# Editing a helical minibinder against flavodoxin

The starting design is a 93-residue minibinder that rests its first two helices against a flavodoxin from the Terrabacteria group. All structures and effects on binding described here are computed rather than measured.

Target: MKTIIVYESTHHGNTKKLVDAIAAAHHVAIIDVTAAARADLSQYETIGIASGVAFGKLYAASEAFVAEGLPEGKNVFFLYTCGKDSGKYADKVSALAEQKNCRVLGVYGCLGYDTYGPFRFIGGIAKGHPNSEDVAQAVAFVGNILKNK

Starting design: MSPLMKELVRIMAEIFSLLEEEQLEKEAERLSILAEKIVSQGIAGPGQVKAVISFLRMVKKENPDVDEKAYKRLEKKLLKLLKKAEEAEAANQ

In silico complex, binder last:
Amino acid sequence: MKTIIVYESTHHGNTKKLVDAIAAAHHVAIIDVTAAARADLSQYETIGIASGVAFGKLYAASEAFVAEGLPEGKNVFFLYTCGKDSGKYADKVSALAEQKNCRVLGVYGCLGYDTYGPFRFIGGIAKGHPNSEDVAQAVAFVGNILKNK
Amino acid sequence: MSPLMKELVRIMAEIFSLLEEEQLEKEAERLSILAEKIVSQGIAGPGQVKAVISFLRMVKKENPDVDEKAYKRLEKKLLKLLKKAEEAEAANQ
């Protein structure tokens, strides 16, 4: 039942907003992905990975954590924020986790405000996201994982 | 920002979104550079619109598997914008 969320969040704090709300609502620890690369996470039964999305995949440090830093045989779940939600951004990291005998308990994704590249000239995309409903759904998602594990 | 420039920038943002979905990172960086150049020039004339059309067509040529429906929709938007830019240029002569 001991749970930690490893997060990677950038400019607008989209993913941090979700992770902070989850930690306020549930008994879960949080750790930045850079710090997690140096930490002994063997004591945790369940490990969440939370990241933004670029080019159809989680950020590089989050992918590297799943490939190299994630302990074997854990329960895992994924959270992501993206400028345009077109589907399966956690498929690669889920496959990597399963190769390490981890069990993927679920994936949650929502929109996040994005001003990368040309998007800045139109004032960004996914403005106002994550909103309060997105955050509440992320909190409920983790609540279900903690309850049904 | 002029109406033509606003429309061109919006189309370039849609192309960028397509490139992200197709995981075409090098092409996305090239579009970012082109968009910066066009916006800094402050002109959305026929030459600038044609440059974006040529870019999109090169992406499709180099990457035939790109989403055909999205490609055709974006090309059509750019061709309509080109007509507007040509009409605006002609009206100033």
């Amino acid at each position: 039942m001991k749970t930690i969320i490893v997060y990677e969040s950038t400019h607008h704090g989209n993913t941090k907003k979700l992770v902070d709300a989850i930690a306020a609502a549930h008994h879960v620890a949080i750790i930045d992905v850079t710090a997690a690369a140096r930490a002994d996470l063997s004591q945790y039964e369940t490990i969440g990975i939370a990241s933004g999305v670029a080019f159809g995949k989680l950020y590089a440090a989050s992918e590297a954590f799943v490939a190299e830093g994630l302990p074997e045989g854990k329960n895992v779940f994924f959270l992501y924020t993206c400028g345009k939600d077109s589907g399966k951004y956690a498929d690669k990291v889920s496959a990597l986790a399963e190769q390490k005998n981890c069990r993927v308990l679920g994936v949650y994704g929502c929109l996040g405000y994005d001003t990368y590249g040309p998007f800045r000239f139109i004032g960004g995309i996914a403005k106002g996201h994550p909103n309060s409903e997105d955050v509440a759904q992320a909190v409920a998602f983790v609540g279900n994982i903690l309850k049904n594990k | 920002m002029s109406p033509l420039m606003k429309e061109l920038v919006r189309i370039m943002a849609e192309i960028f979104s397509l490139l992200e979905e197709e995981q075409l990172e090098k092409e996305a960086e090239r579009l970012s550079i082109l968009a910066e150049k066009i916006v800094s020039q402050g002109i959305a004339g026929p030459g600038q619109v044609k440059a974006v059309i040529s870019f999109l067509r090169m992406v499709k040529k180099e990457n035939p598997d790109v989403d055909e429906k999205a490609y055709k929709r974006l090309e059509k938007k750019l061709l309509k914008l080109l007509k507007k830019a040509e009409e605006a240029e002609a009206a100033n002569q």

On the binder's first helix, Val9, Ala13 and Phe16 cover a largely hydrophobic patch of the target made of Tyr116, Pro118, Phe119, Phe121 and Ile122. Ala35 and Val39 meet this patch from the second helix, where Glu36 forms a salt bridge with target Arg120. Binder Glu20, Glu25 and Ala28 gather around Phe55 in a target loop.

Each mutant is compared with the baseline, the best design up to that point. All edits are in the binder.

## Ser17Ile

Ser17Ile is predicted to be neutral. Ser17, on the first helix, only grazes target Phe119, whereas isoleucine packs against both Phe119 and target Lys84. Binder Glu36 also gains a contact with Phe121, but Ala13 loses Ile122 and Ala35 loses Pro118, so the gains and losses may cancel. The baseline stays.

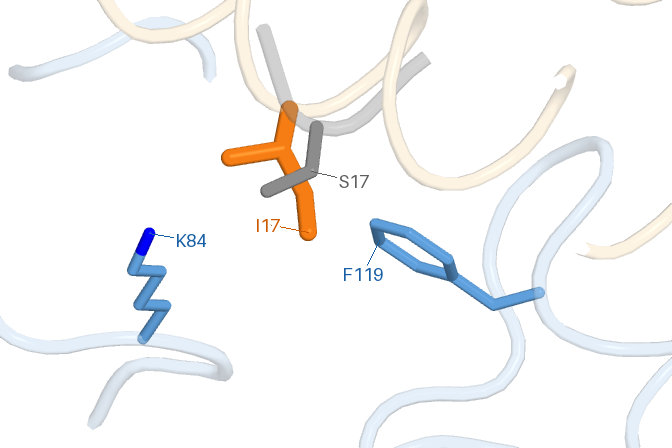
Ser17Ile beside target Lys84 and Phe119, with the old side chain in gray, the new one in orange and target residues in blue. These views use one predicted model apiece and draw its polar contacts as dashes; the text goes by what most predictions agree on, which may be fewer bonds.

## Glu20Asp

By the score, Glu20Asp is level with the baseline and is not kept. Glu20 lies against target Phe55, near the like charge of target Asp114. The shorter aspartate keeps the packing and hydrogen-bonds to the Phe55 backbone, and binder Gln23 settles against Phe55 too. These added contacts bring no clear benefit.

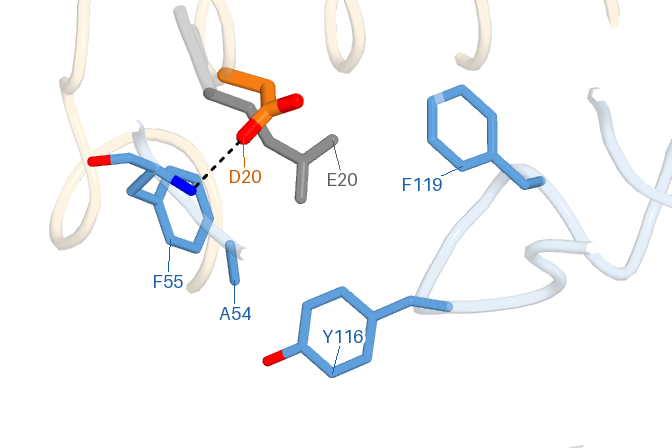
Glu20Asp with target Ala54, Phe55, Tyr116 and Phe119.

## Phe16Glu, Ser17Glu, Gln23Glu and Lys84Glu

This mutant is expected to be a far weaker binder, and it has no reliable modelled placement. Phe16 had covered target Tyr116, Pro118 and Phe119, while Ser17 and Gln23 made only light contact and the binder's own Lys84 had no steady partner. A charge in place of the aromatic ring is a plausible cause, though the four edits cannot be separated.

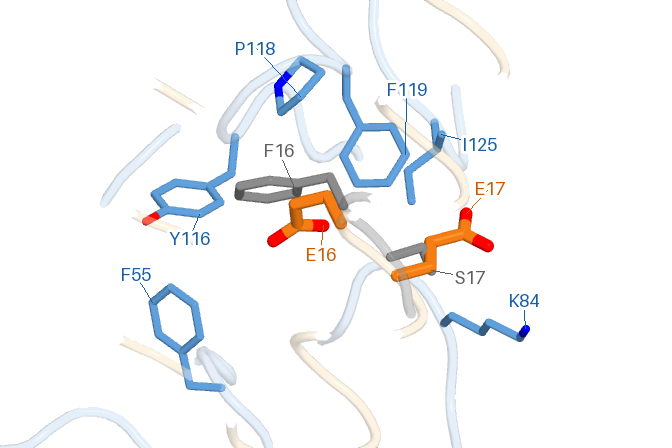
Phe16Glu and Ser17Glu near target Phe55, Lys84, Tyr116, Pro118 and Phe119.

## Met1Ile, Phe16Ile, Glu21Asn and Ser32Leu

Together these edits are predicted to be strongly deleterious, leaving the binder's position uncertain. Met1, Glu21 and Ser32 had only brushed the target, Ser32 at Gly117 and Pro118. Isoleucine keeps position 16 hydrophobic, but its branched shape may fit poorly where the ring lay. Leucine at 32 could equally crowd the target.

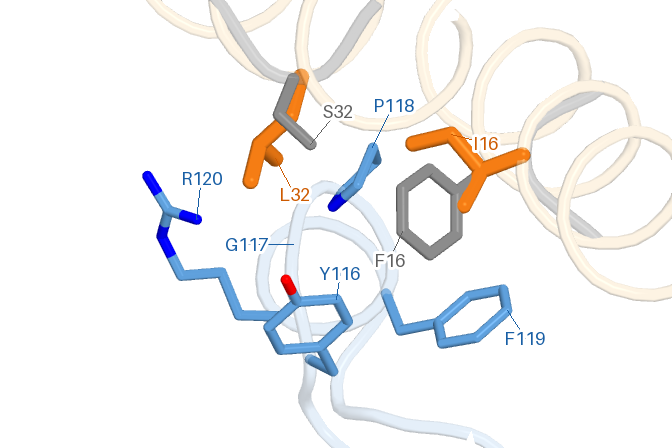
Phe16Ile and Ser32Leu, laid onto the earlier design's pose, beside target Tyr116, Gly117, Pro118 and Phe119.

## Glu36Gln

Glu36Gln leaves predicted binding about the same, and the baseline stands. The salt bridge from this second-helix position to target Arg120 becomes a hydrogen bond, and the glutamine also packs against target Phe121. A neutral polar partner for the arginine appears to serve about as well as a charged one.

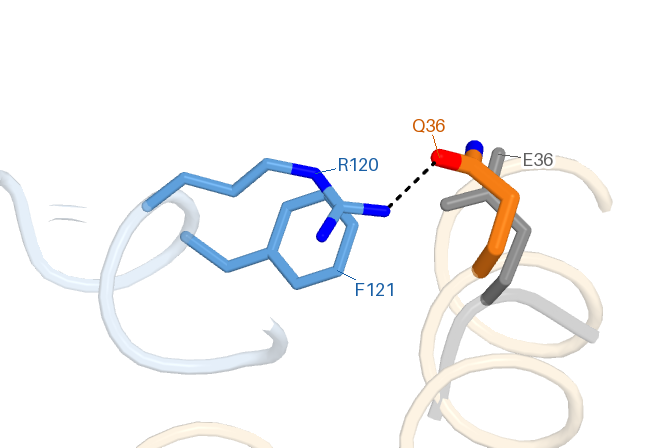
Glu36Gln with target Arg120 and Phe121.

## Ser17Asn

Ser17Asn is inferior by the score. Serine's light contact with target Phe119 gives way to an equally light one with target Lys84, and binder Ala13 loses Ile122. Isoleucine incurred that loss too but added packing of its own, and the polar asparagine seems to offer no such compensation.

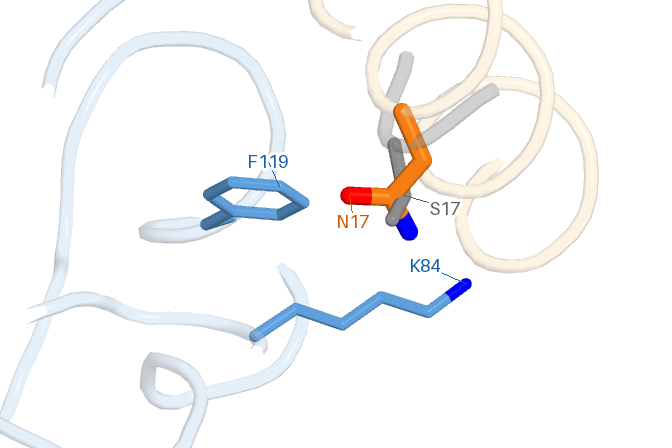
Ser17Asn between target Lys84 and Phe119.

## Ala13Glu

A much weaker binder is expected from Ala13Glu, for which no dependable arrangement on the target emerges. The methyl group of Ala13 sits against target Phe119 and Ile122. Glutamate probably forces both bulk and an unpaired charge into this snug hydrophobic spot.

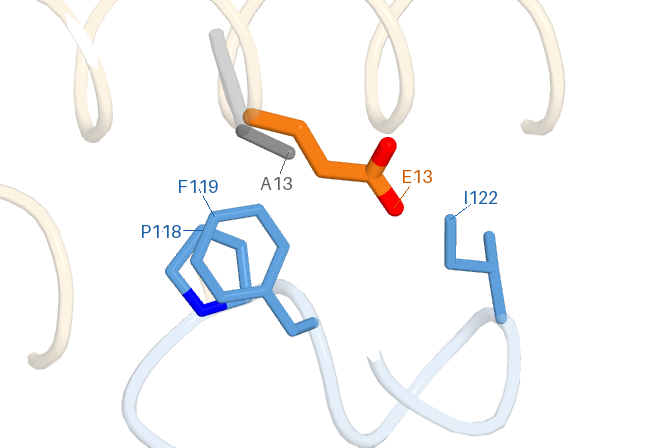
Ala13Glu facing target Pro118, Phe119 and Ile122.

## Glu20Asn, Gln23Ala, Glu29Lys and Ala35Ser

This combination is predicted to be highly beneficial and becomes the baseline. Asn20 removes the negative charge near target Asp114 and trades packing on Phe55 for light contacts with Phe55, Gly56, Tyr89 and Phe119. Ala23, in the loop between the first two helices, skims Phe55 and Gly56 as glutamine did. Lys29 packs against Phe55, whereas Glu29 had no steady contact, and Ser35 retains alanine's contacts with Pro118 and Phe121.

Unedited binder residues gain as well: Glu21 engages target Lys84, Glu25 forms a salt bridge with target Lys57, and Glu36 reaches Phe121. Relief of repulsion and fuller coverage of Phe55 may both help, but no single edit can be credited.

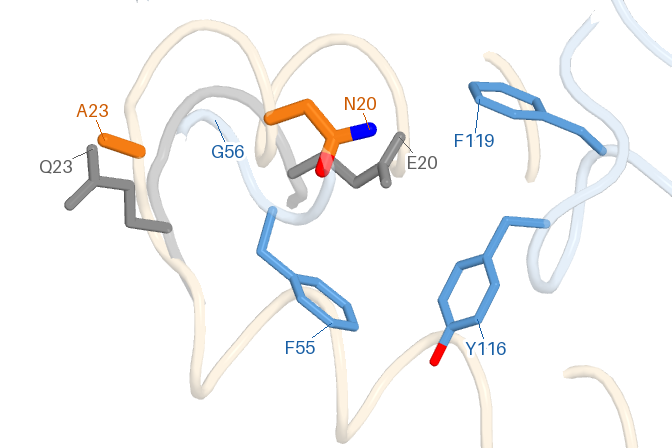
Glu20Asn and Gln23Ala with target Phe55, Gly56, Tyr116 and Phe119.

## Asn20Ala, Glu21Leu, Ala23Leu and Glu25Lys

The score rates this mutant far inferior to the new baseline. Ala20 keeps only faint contact with target Phe55 and Gly56, Leu21 packs against Lys84 and Ser86, Leu23 against Gly56, and Lys25 stays on Phe55. The salt bridges from Glu21 to target Lys84 and from Glu25 to target Lys57 are both gone. The added hydrophobic contact apparently cannot replace them, and Lys25 may also repel Lys57.

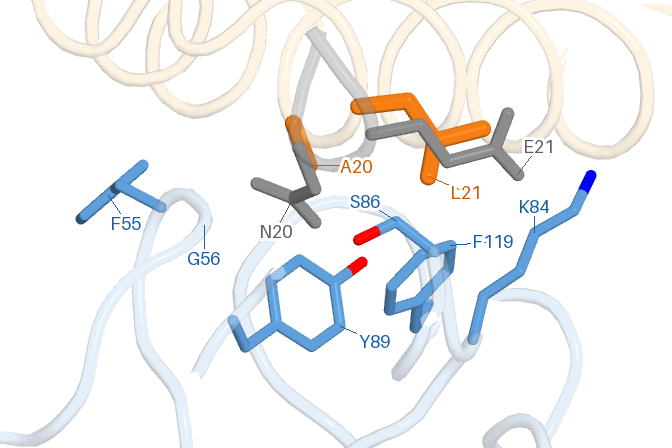
Glu21Leu and Asn20Ala among target Phe55, Gly56, Lys84, Ser86 and Tyr89.

## Ser17Asn, Glu21Tyr, Lys29Asn and Ser35Phe

These four edits are predicted to be severely deleterious, with no trustworthy docked structure. In the baseline, Ser17 packs against target Phe119, Glu21 pairs with Lys84, Lys29 lies on Phe55, and Ser35 meets Pro118 and Phe121. Asn17 was already unfavorable alone in the starting design. The removed charge at 21 and the large ring at 35 could add to the damage.

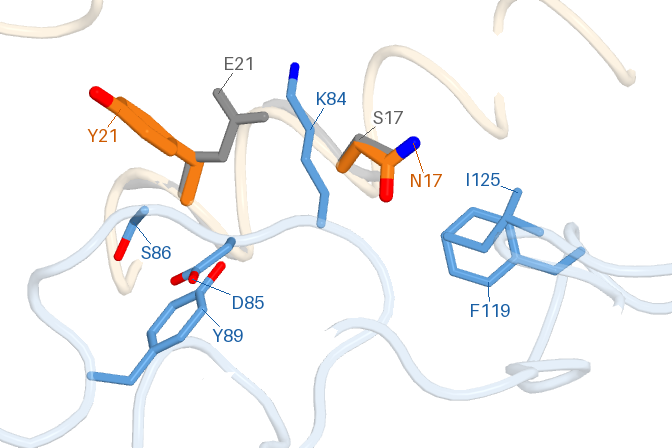
Glu21Tyr and Ser17Asn near target Lys84, Asp85, Ser86, Tyr89 and Phe119.

## Ser35Trp

With Ser35Trp, the design is expected to be a far weaker binder and cannot be placed with confidence. Serine fits against target Pro118 and Phe121, as alanine did before it. Although those neighbors are hydrophobic, there is probably no room between the second helix and the target for an indole ring.

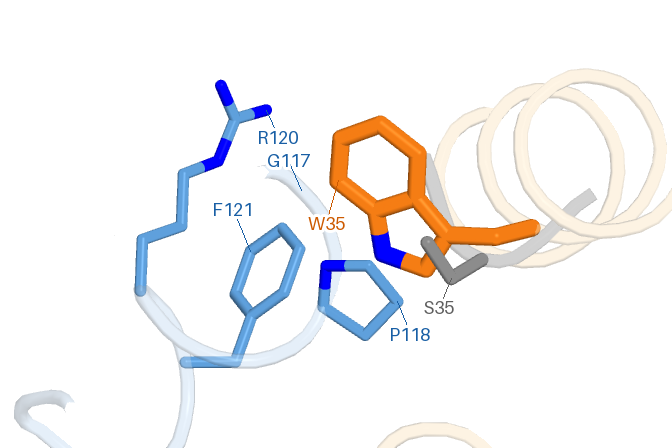
Ser35Trp beside target Gly117, Pro118, Arg120 and Phe121.

## Ser35Gln

Ser35Gln is predicted to be deleterious. Glutamine still packs against target Pro118 and Phe121, but binder Val9 loses its contact with Ile122. The longer side chain may nudge the binder off the patch, which would fit the larger penalty for tryptophan and suggests that position 35 needs a small residue.

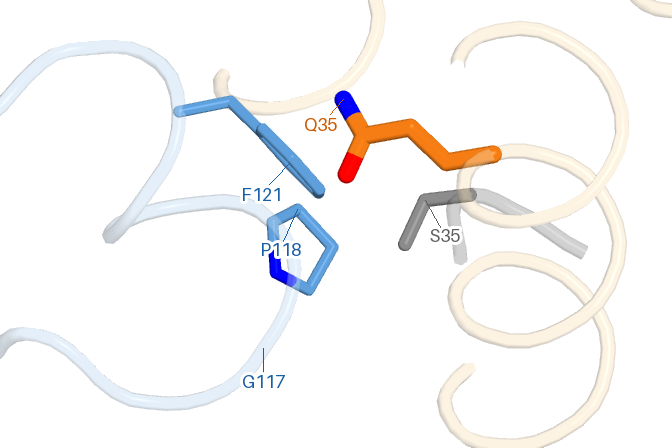
Ser35Gln with target Gly117, Pro118 and Phe121.

## Met12Arg, Phe16Trp, Ala23Met and Glu25Ile

This set is far inferior by the score, and its position on the target is unresolved. Arg12 brings a charge to a site that grazed target Pro118, Trp16 enlarges the ring over Tyr116, Pro118 and Phe119, and Met23 adds bulk near Phe55 and Gly56. Ile25 cannot form the salt bridge to Lys57. Any of these could contribute.

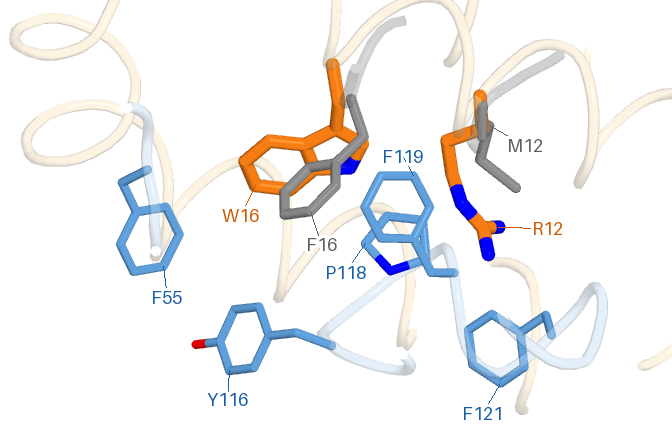
Phe16Trp and Met12Arg, laid onto the earlier design's pose, with target Tyr116, Pro118, Phe119 and Phe121.

## Ser17Lys, Glu25Lys, Ser35Thr and Val39Asp

Much weaker binding is expected of this mutant, which also lacks a reliable placement. Lys17 and Asp39 put charges where serine and valine packed against target Phe119 and Phe121, respectively. Lys25 reverses the charge that paired with Lys57, and Thr35 adds a branch next to Pro118. With so many possible liabilities, the result says little about any one of them.

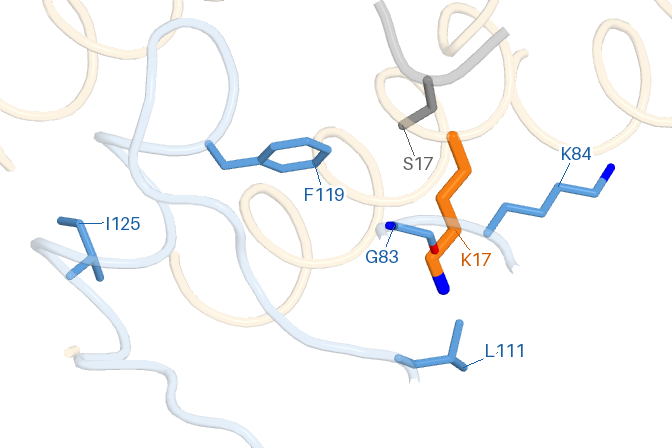
Ser17Lys near target Gly83, Lys84, Leu111, Phe119 and Ile125.

## Ala70Val

The prediction for Ala70Val is neutral, and the edit is not kept. Position 70 is on the fourth helix, where neither alanine nor valine makes steady contact with the target, so little change is unsurprising.

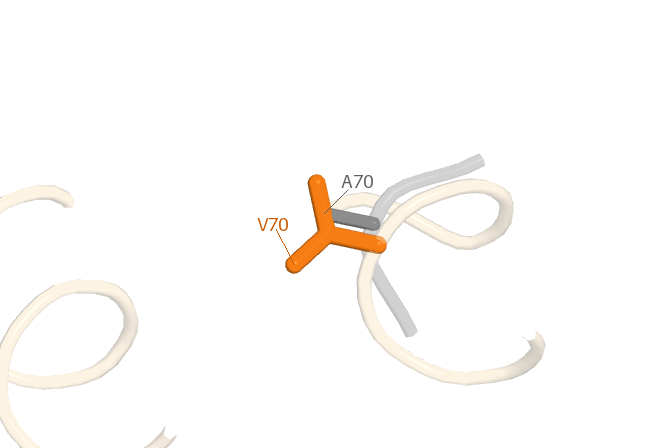
Ala70Val, with no target residue close enough to be drawn.

## Ala13Val, Asn20Gln, Glu21Val and Glu25Gln

This mutant is expected to be a weaker binder than the baseline. Val13 adds target Pro118 to alanine's contacts with Phe119 and Ile122, and Gln20 packs on Phe55 and hydrogen-bonds to the backbone of Phe55 and Gly56. However, Val21 only packs against Lys84 and Ser86, Gln25 holds Lys57 by a hydrogen bond in place of a salt bridge, and binder Val9 loses Ile122. The two missing charge pairs may outweigh the new contacts, though the larger residue at 13 could also be responsible.

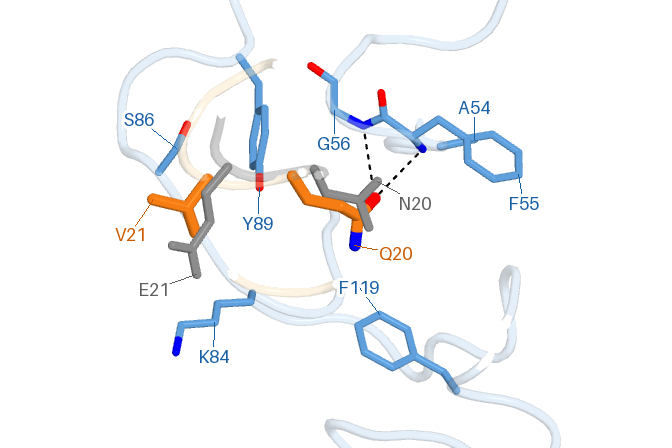
Asn20Gln and Glu21Val with target Phe55, Gly56, Lys84, Ser86 and Tyr89.

## Leu31Phe

Leu31Phe is neither superior nor inferior by the score, so leucine stays. Both side chains reach only the edge of target Pro118 from the second helix. The ring adds no packing, and binder Ser35 and Glu36 lose their contacts with Phe121 at no evident cost.

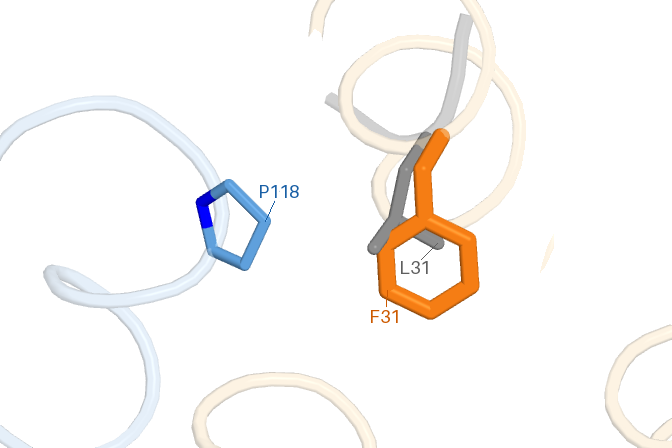
Leu31Phe next to target Pro118.

## Phe16Met

Phe16Met is predicted to be beneficial and is carried forward. Methionine covers the same target residues as phenylalanine: Tyr116, Pro118 and Phe119. Around it, binder Met12 and Leu31 now pack against Pro118, and Ser32 against Tyr116. A flexible, unbranched hydrophobic chain may let the two helices settle closer. That would fit the poor showing of mutants with charged glutamate, branched isoleucine or bulky tryptophan here, although each of those carried other edits.

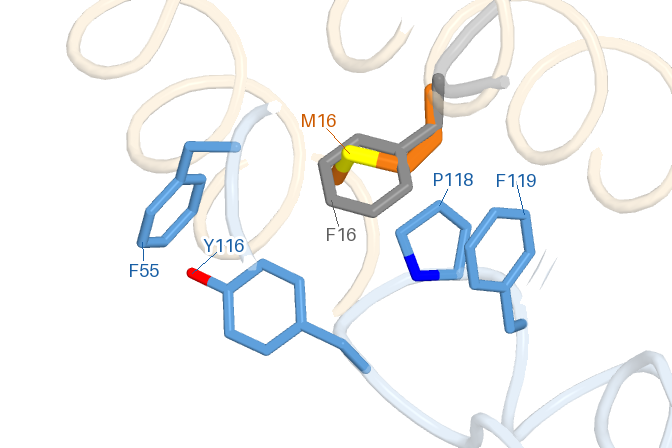
Phe16Met with target Phe55, Tyr116, Pro118 and Phe119.

## The final design

The best design overall carries Phe16Met, Glu20Asn, Gln23Ala, Glu29Lys and Ala35Ser. It is expected to be a far stronger binder than the starting design, and its interface is modelled with confidence.

Final design: MSPLMKELVRIMAEIMSLLNEEALEKEAKRLSILSEKIVSQGIAGPGQVKAVISFLRMVKKENPDVDEKAYKRLEKKLLKLLKKAEEAEAANQ

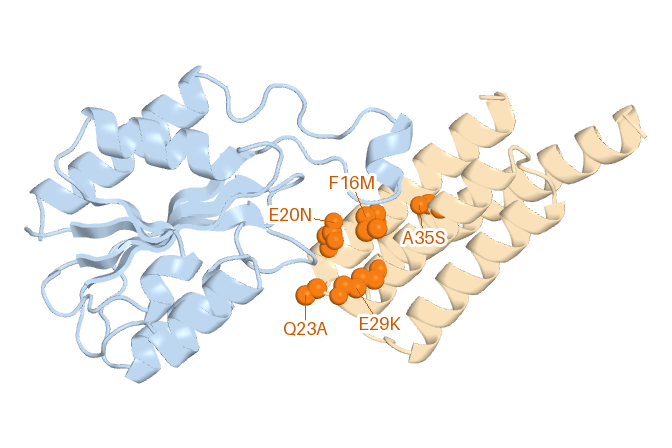
The final complex, with the target in pale blue, the binder in pale orange and the side chains that differ from the start as orange spheres.

## What this target wants from a binder

The predictions favor close-fitting, uncharged side chains over the target's Tyr116, Pro118, Phe119, Phe121 and Ile122. Binder Val9, Met12, Ala13, Met16, Leu31, Ser32, Ser35 and Val39 cover this patch. Position 16 does best with methionine among the residues tried, position 13 suits alanine, and position 35 suits a small side chain such as serine or alanine.

Around the patch, the favored design packs Glu25, Ala28 and Lys29 against target Phe55 and has a neutral residue at 20. It pairs Glu21 with target Lys84, Glu25 with Lys57 and Glu36 with Arg120. Glutamine serves equally well at 36 in the starting design, whereas every mutant that gives up either lysine salt bridge fares worse, always in the company of other edits.

The predictions argue against a charge at 13, a long or bulky residue at 35, asparagine at 17, and the loss of the acidic residues at 21 and 25. Extra contacts at an edited position are not enough in themselves, because the fit of the neighboring residues can shift as well.